Designing a minibinder against a STAS-like domain

An exposed hydrophobic side chain is best covered by another nonpolar group, but a charge or backbone amide needs a polar partner once it is cut off from water. This site, on a STAS-like domain-containing protein from Alteromonadales, presents both problems together: aromatic and aliphatic residues lie among acidic side chains and a glycine-rich loop. The binder is a helical protein of 94 residues. All structures and outcomes described here come from model predictions, and none has been measured experimentally.

Target sequence: MSEGIMEYKINLAKDFSEFPFGRYKDTDGEFTGEAFREDHLRPILIKIKSEDTLLIDLADVAIGIGSSFLNESFAGAVKKGYIDKESFLKILKIKCDDDLYEKEIKEYIIDATMNKNARS

Starting binder sequence: SKIEKIMEFFEKVIEKIRKIKSIEDVEKLAEFINSEDLSPDVRKFANIFLERLKKLFEKGSEKFDEFLEDAADDFEFFMKIGKKKELKALLKAQ

Backbone model:
Amino acid sequence: MSEGIMEYKINLAKDFSEFPFGRYKDTDGEFTGEAFREDHLRPILIKIKSEDTLLIDLADVAIGIGSSFLNESFAGAVKKGYIDKESFLKILKIKCDDDLYEKEIKEYIIDATMNKNARS
Amino acid sequence: SKIEKIMEFFEKVIEKIRKIKSIEDVEKLAEFINSEDLSPDVRKFANIFLERLKKLFEKGSEKFDEFLEDAADDFEFFMKIGKKKELKALLKAQ
Repeated sequence: MSEGIMEYKINLAKDFSEFPFGRYKDTDGEFTGEAFREDHLRPILIKIKSEDTLLIDLADVAIGIGSSFLNESFAGAVKKGYIDKESFLKILKIKCDDDLYEKEIKEYIIDATMNKNARS
Repeated sequence: SKIEKIMEFFEKVIEKIRKIKSIEDVEKLAEFINSEDLSPDVRKFANIFLERLKKLFEKGSEKFDEFLEDAADDFEFFMKIGKKKELKALLKAQ
């Protein structure tokens, strides 16, 4: 029984855009990595607990997702301090026909350098 | 294959992006994209890209060069993923 455990779900195409593209809202448009991070990821990530999960379903995107979008949204969440990288890797699930996007997303998160020990 | 045609299209777009220096180059890229026989989804994606490209170029923004570099990186990533998907499909068919 998963009482008290939350299973958050986002379908990128249906909840955000079939054609996600670009990094920054002010230069690249409204369906960018920054917009996805701020409007869809942040509200979940700031309240998600270690036993919860967040599933990002990528299967319905029309042609694909660029590296700038993925980096700005997922690695950007770590850089902004919405979640630490170890917690993010634990709770994040990527749904797609294969694991290609999941591998890239996780590498971007691992490489994100938001240092949680700024002044211990 | 359909994936190969898409990758060839992106490869040509990347090549042209890297040579952009003037409004004429932006217009030539738009003409190239508009003349290509693209599927409806690729056409929608290409139009989104062109709209942003033209807008940023008209602003004369320092961000224009960063946009171009990010777009080229994104299109190279599309080709990387596409090639991996084709290889997986080929091996699975055996």

The starting binder meets the target with its third and fourth helices. Helix 3 lies against target F19, F21 and I63 and reaches the loop around target D28. Helix 4 runs from that loop, past target G64 to S68, to the region around target L100. Each candidate carries mutations in the binder and is compared with the parent, the best design so far.

1. The first candidate combines F45L with K84R, and predicted affinity increases. In helix 3, leucine keeps the phenylalanine's contacts with target F21 and I63, while binder F10 and D41 now also reach target I63. In helix 4, K84 only rests against target L100, whereas arginine also forms salt bridges with target D98 and D99. Closer nonpolar packing and better charge pairing are both plausible causes, and this comparison cannot separate them. The candidate becomes the parent.

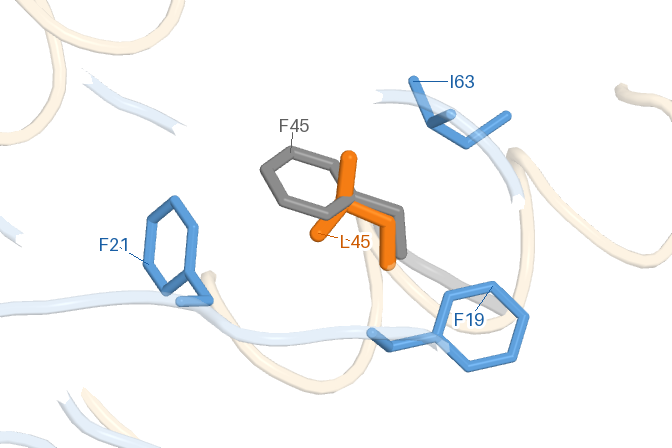
F45L beside target F19, F21 and I63, with the old side chain in gray, the new one in orange and target residues in blue. These views use one predicted model apiece and draw its polar contacts as dashes; the text goes by what most predictions agree on, which may be fewer bonds.

2. F75I and F78N, both in helix 4, are predicted to impair binding. F75 packs against target F21, which isoleucine no longer reaches steadily. F78 covers target G64, I65 and G66; asparagine keeps G64 and makes a hydrogen bond to the I65 backbone. The new bond apparently does not repay the nonpolar contact lost at the two positions. The parent stays.

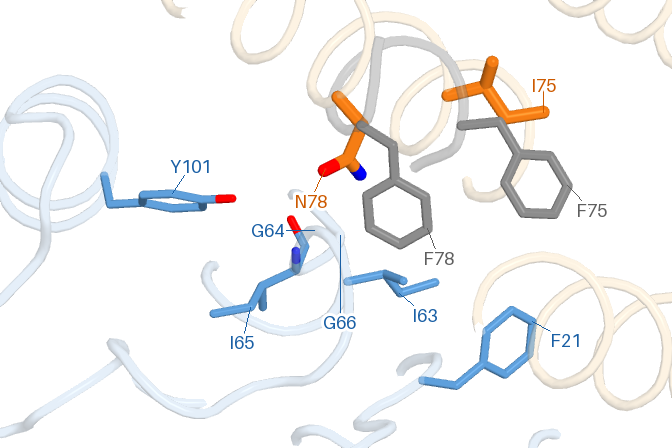
F78N and F75I, shown with target F21, Y101 and I63 through G66.

3. With K63G and F78W, predicted binding is sharply reduced. Binder K63, in helix 4, lies against target Y24 and T27, and glycine gives up both contacts while probably weakening the helix. Tryptophan keeps the contacts of F78, adds target F21 and hydrogen-bonds to the target G64 backbone, but binder F75 loses its hold on F21. The cost could come from the glycine, from crowding by the larger ring, or both. Neither mutation is kept.

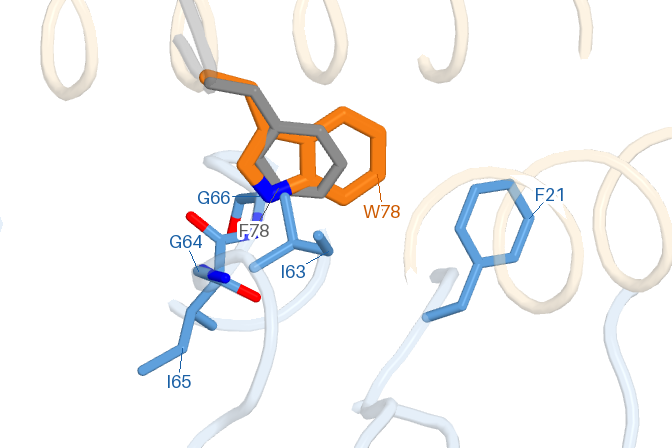
F78W next to target F21 and the segment from I63 to G66.

4. R52Q with R84Q leaves predicted binding essentially unchanged. Glutamine at 52, in helix 3, still packs against target D28 and adds G29. Glutamine at 84 only grazes the target, so the salt bridges to target D98 and D99 disappear. This suggests that those bridges are worth less than they appear to be, perhaps because water competes well for surface charges. The parent is retained.

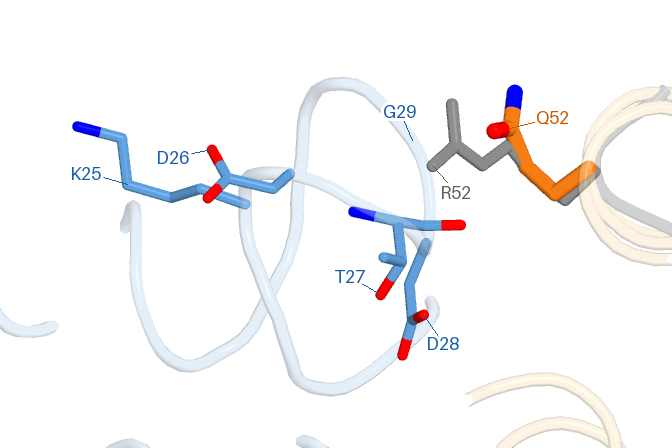
R52Q alongside the target loop from K25 to G29.

5. A candidate carrying E66I and K80P is predicted to bind much worse. Binder E66 hydrogen-bonds to target Y24 and packs against it, whereas isoleucine scarcely makes contact. K80 rests on target L100, and proline loses that contact. Proline also lacks the amide hydrogen needed to continue a helix, so distortion of helix 4 is a likely contributor, although its effect is not isolated. Both mutations are discarded.

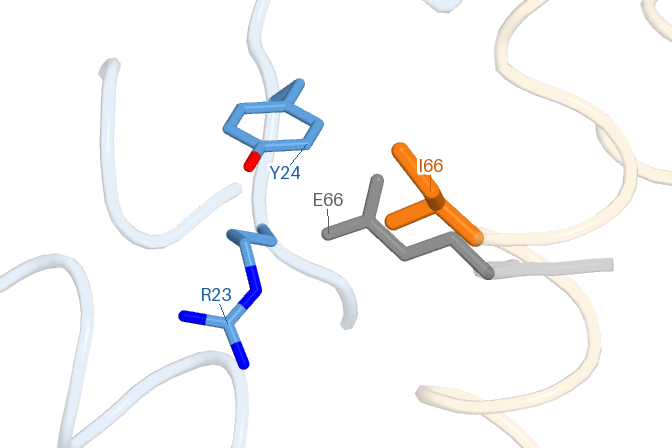
E66I near target R23 and Y24.

6. K63R together with F77L is predicted to improve binding. Arginine keeps the lysine's packing on target Y24 and T27 and adds a salt bridge to target D28, despite approaching the like-charged target R23. Further along helix 4, leucine gives up the phenylalanine's contact with target L70 but still meets target G66, S67, L100, Y101 and E104. The added bridge may help, or the smaller side chain may sit more comfortably. This candidate is the new parent, and it also carries F45L and K84R.

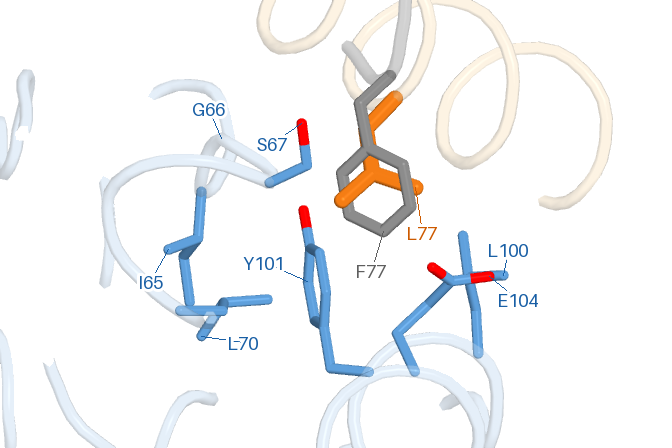
F77L among target G66, S67, L70, L100, Y101 and E104.

7. Predicted affinity holds about level with I48S and I81M. Serine in helix 3 loses the isoleucine's contact with target F21, and binder L45 also slips off that ring, though binder D74 gains contact with it. Methionine in helix 4 meets target D98, L100 and Y101 just as I81 does. Position 48 therefore seems dispensable here, and position 81 appears to accept another nonpolar chain. The parent does not change.

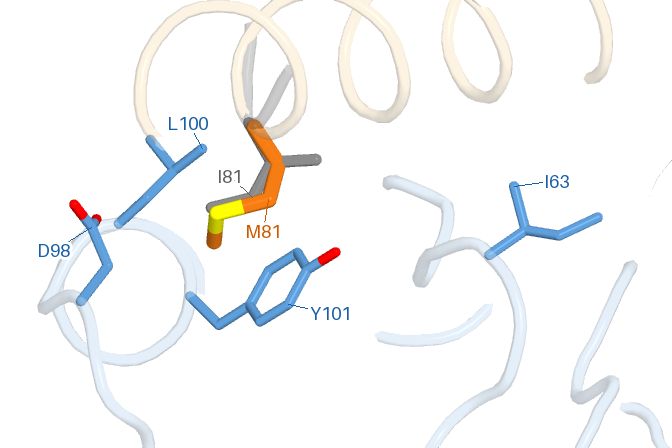
I81M facing target D98, L100 and Y101.

8. For K44M with R63N, predicted affinity decreases. Methionine in helix 3 packs on target F19, as the lysine does. Asparagine at 63, however, loses the arginine's packing on target Y24 and T27 and its bridge to D28, and nearby binder F67 loses contact with target F21 and D28. As with glycine earlier, a short residue at 63 seems unable to reach this loop, making it the likelier cause. The pair is dropped.

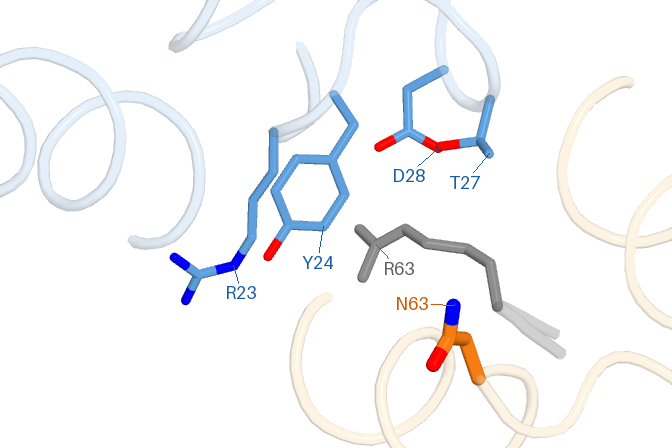
R63N with target R23, Y24, T27 and D28.

9. F67R and F78Q bring a large fall in predicted affinity. Binder F67, in helix 4, packs against target F21 and D28, while arginine keeps only F21. Glutamine at 78 hydrogen-bonds to the target G64 backbone but loses the phenylalanine's contact with I65. Both mutations put a polar group where a ring covers the target, and the cost of shedding its water may exceed what it gains. The parent stands.

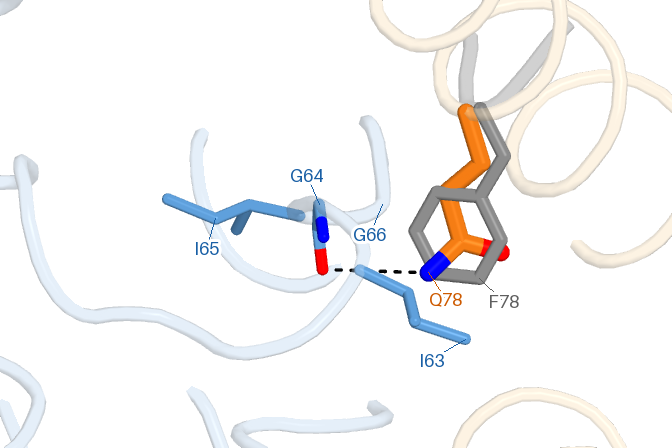
F78Q against target I63, G64, I65 and G66.

10. E36S plus K88R makes no appreciable difference to predicted binding. Position 36 lies in a binder loop, with no steady target contact before or after. Near the end of helix 4, K88 only brushes target D97, whereas arginine packs against target D98 and forms a salt bridge with it. Charge pairing at this edge again seems to be worth little, and neither mutation is carried forward.

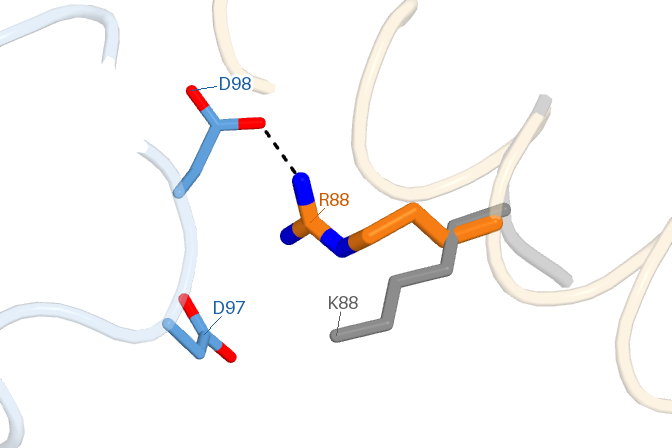
K88R near target D97 and D98.

11. Pairing D41A with K88R gives predicted binding on a par with the parent. Alanine in helix 3 keeps the aspartate's contacts with target F19 and I63 and loses A62, while R88 again bridges to target D98. Since K88R also appears in the preceding neutral candidate, the simplest reading is that position 41 does not need its carboxylate. The parent is kept.

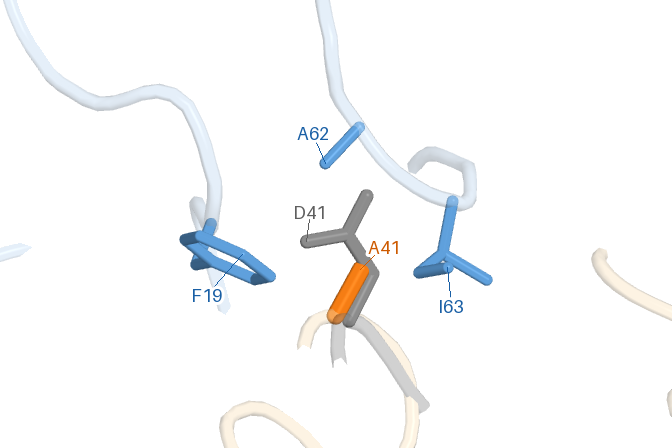
D41A beside target F19, A62 and I63.

12. The candidate with I6A and K16I is predicted to bind about as well as the parent. Both positions are in helix 1, and neither contacts the target steadily with its old or new side chain. Any effect would probably have to pass through the binder's fold, and none is evident. These mutations are set aside.

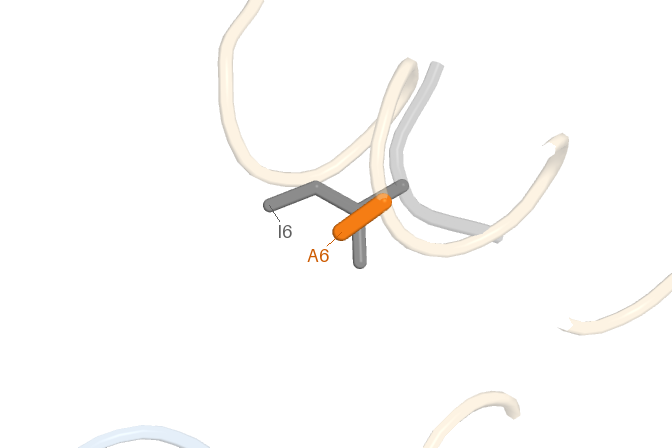
I6A, with no target residue close enough to be drawn.

13. With R52N and R84Q, predicted affinity barely moves. R52 hydrogen-bonds to the backbone of target T27; asparagine bonds to the backbone of target D28 and G29 instead, and still packs on D28. Q84 again gives up the bridges to target D98 and D99. Together with candidate 4, this suggests that neither position requires a positive charge. The same parent continues.

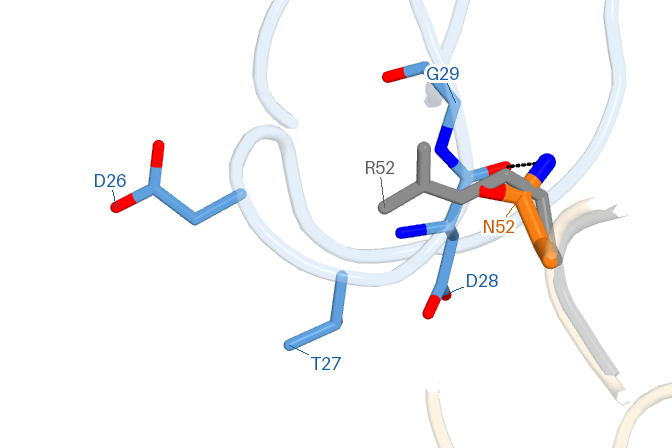
R52N along the target loop from D26 to G29.

14. Predicted binding is reduced by F49I with R52H, both in helix 3. Isoleucine still touches target F21, as F49 does, and histidine keeps the packing on target D28 while shifting the backbone hydrogen bond from T27 to D28. The direct contacts explain little. However, binder L45 and F75 both lose target F21, hinting that the cluster around that ring has loosened. The candidate is not adopted.

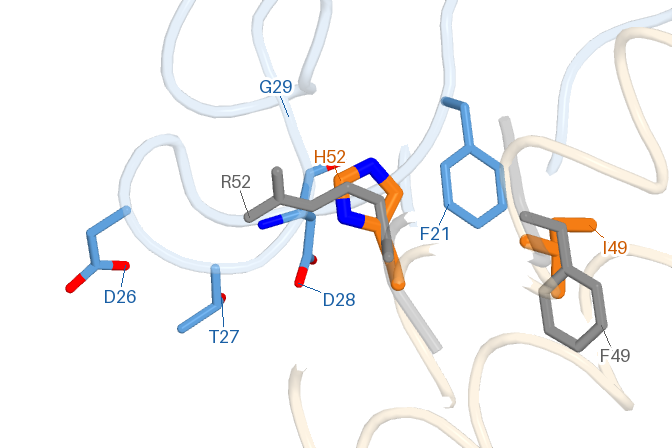
R52H and F49I with target F21 and D26 through G29.

15. R63M combined with F67I is predicted to bind worse. Methionine keeps the arginine's contact with target Y24 but loses T27 and the bridge to D28. Isoleucine at 67 makes no steady contact where phenylalanine meets target F21 and D28. Other binder residues move onto target F19 and F21, apparently without compensating. Nonpolar character alone seems insufficient for this pair of positions, and the parent remains.

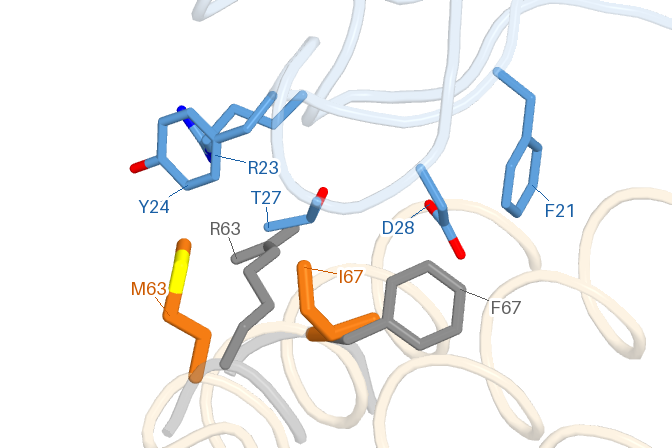
R63M and F67I opposite target F21, R23, Y24, T27 and D28.

16. D41A and F78I leave predicted affinity roughly where it is. A41 behaves as in candidate 11. Isoleucine at 78 keeps target G64 and loses I65, so the phenyl ring appears replaceable. Asparagine and glutamine lose similar packing in candidates that fare worse, which suggests a preference for a moderately sized nonpolar residue, though their partner mutations could also explain the difference. The parent is unchanged.

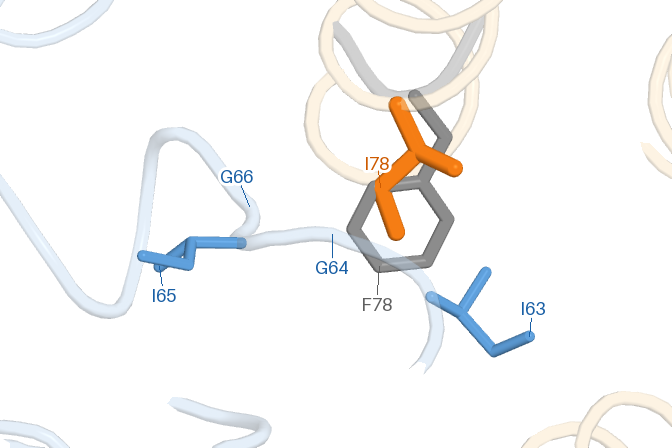
F78I next to the target segment from I63 to G66.

17. When D70N accompanies R84Y, predicted affinity decreases. Binder D70, in helix 4, forms a salt bridge with target R23, which asparagine loses while still touching target S68. Binder R63 also switches its bridge from target D28 to D26. Tyrosine at 84 keeps the packing on target D98 and L100 and replaces the salt bridges with a hydrogen bond to D99. Because glutamine is tolerated at 84, the lost R23 pairing or the tyrosine's bulk is the more plausible cause. Neither mutation is retained.

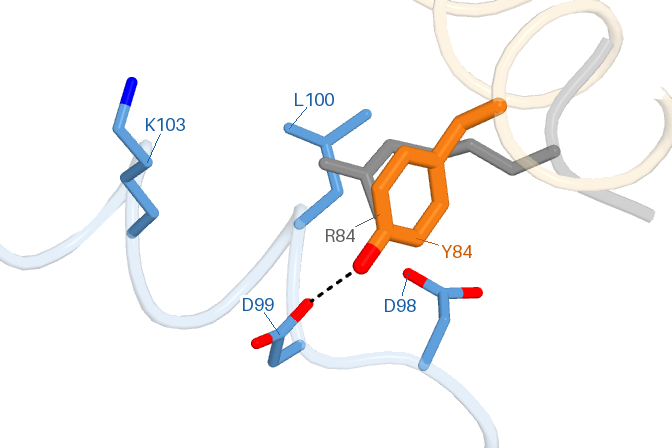
R84Y beside target D98, D99, L100 and K103.

18. F67K with R84Y is predicted to impair binding severely. Lysine forms a salt bridge with target D28 but abandons the phenylalanine's packing on target F21, and binder R63 loses its own bridge to D28. Y84 now touches only target D98. The larger loss than in candidate 17 points toward position 67, where a charge seems a poor substitute for the ring, although the tyrosine may contribute. The parent is kept.

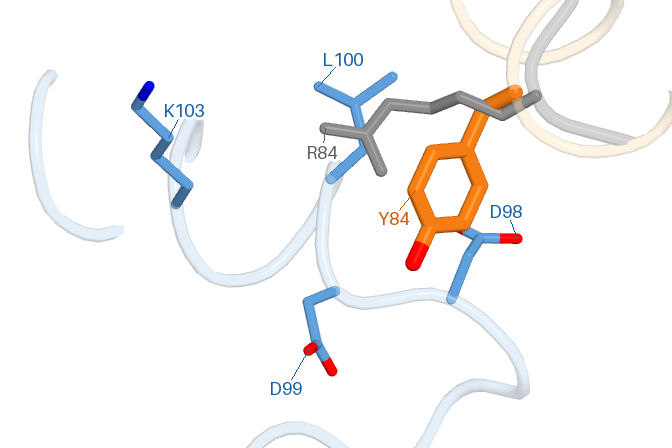
R84Y shown with target D98, D99, L100 and K103.

The best design overall is candidate 6, which carries F45L, K63R, F77L and K84R. It is predicted to bind far better than the starting design, and its interface is modelled with confidence.

Final binder sequence: SKIEKIMEFFEKVIEKIRKIKSIEDVEKLAEFINSEDLSPDVRKLANIFLERLKKLFEKGSERFDEFLEDAADDFELFMKIGKRKELKALLKAQ

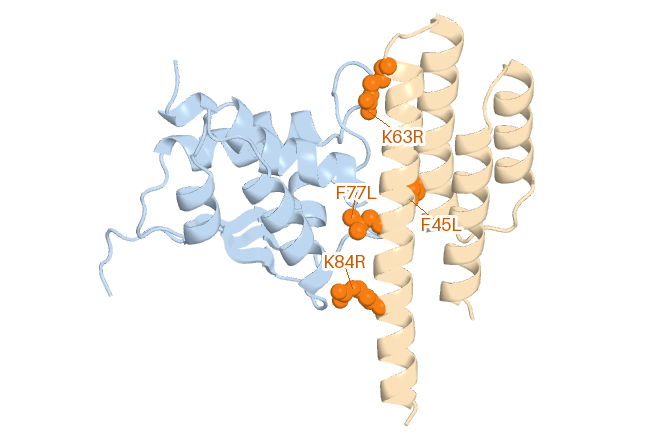
The final complex, with the target in pale blue, the binder in pale orange and the side chains that differ from the start as orange spheres.

The predictions favor a binder that surrounds target F21 with nonpolar side chains, supplied here by L45, F49, F67 and F75. The case for keeping phenylalanine is strongest at binder position 67, since every candidate that replaces it is predicted to bind worse, though always alongside a second mutation. Leucine suits positions 45 and 77, the latter facing target L100 and Y101. Beside it, position 81 accepts isoleucine or methionine, and position 78 accepts phenylalanine or isoleucine over target G64.

At the target loop containing Y24, T27 and D28, the predictions favor a long, positively charged residue at binder position 63, with arginine in the best design. They are also consistent with keeping binder D70 opposite target R23. Binder D74 hydrogen-bonds to target S67 and S68 in both the starting and final designs, but it is never mutated, so its importance is untested. Binder positions 41, 48, 52, 84 and 88 allow some variation, and salt bridges to target D98 and D99 bring no clear predicted benefit by themselves.

The changes to avoid, judging from paired mutations, are proline or glycine in helix 4, short or uncharged residues at 63, a positive charge at 67, polar amides or tryptophan at 78, and possibly tyrosine at 84. On this target, the predictions give little reason to trade well-fitted nonpolar packing for an extra hydrogen bond or salt bridge.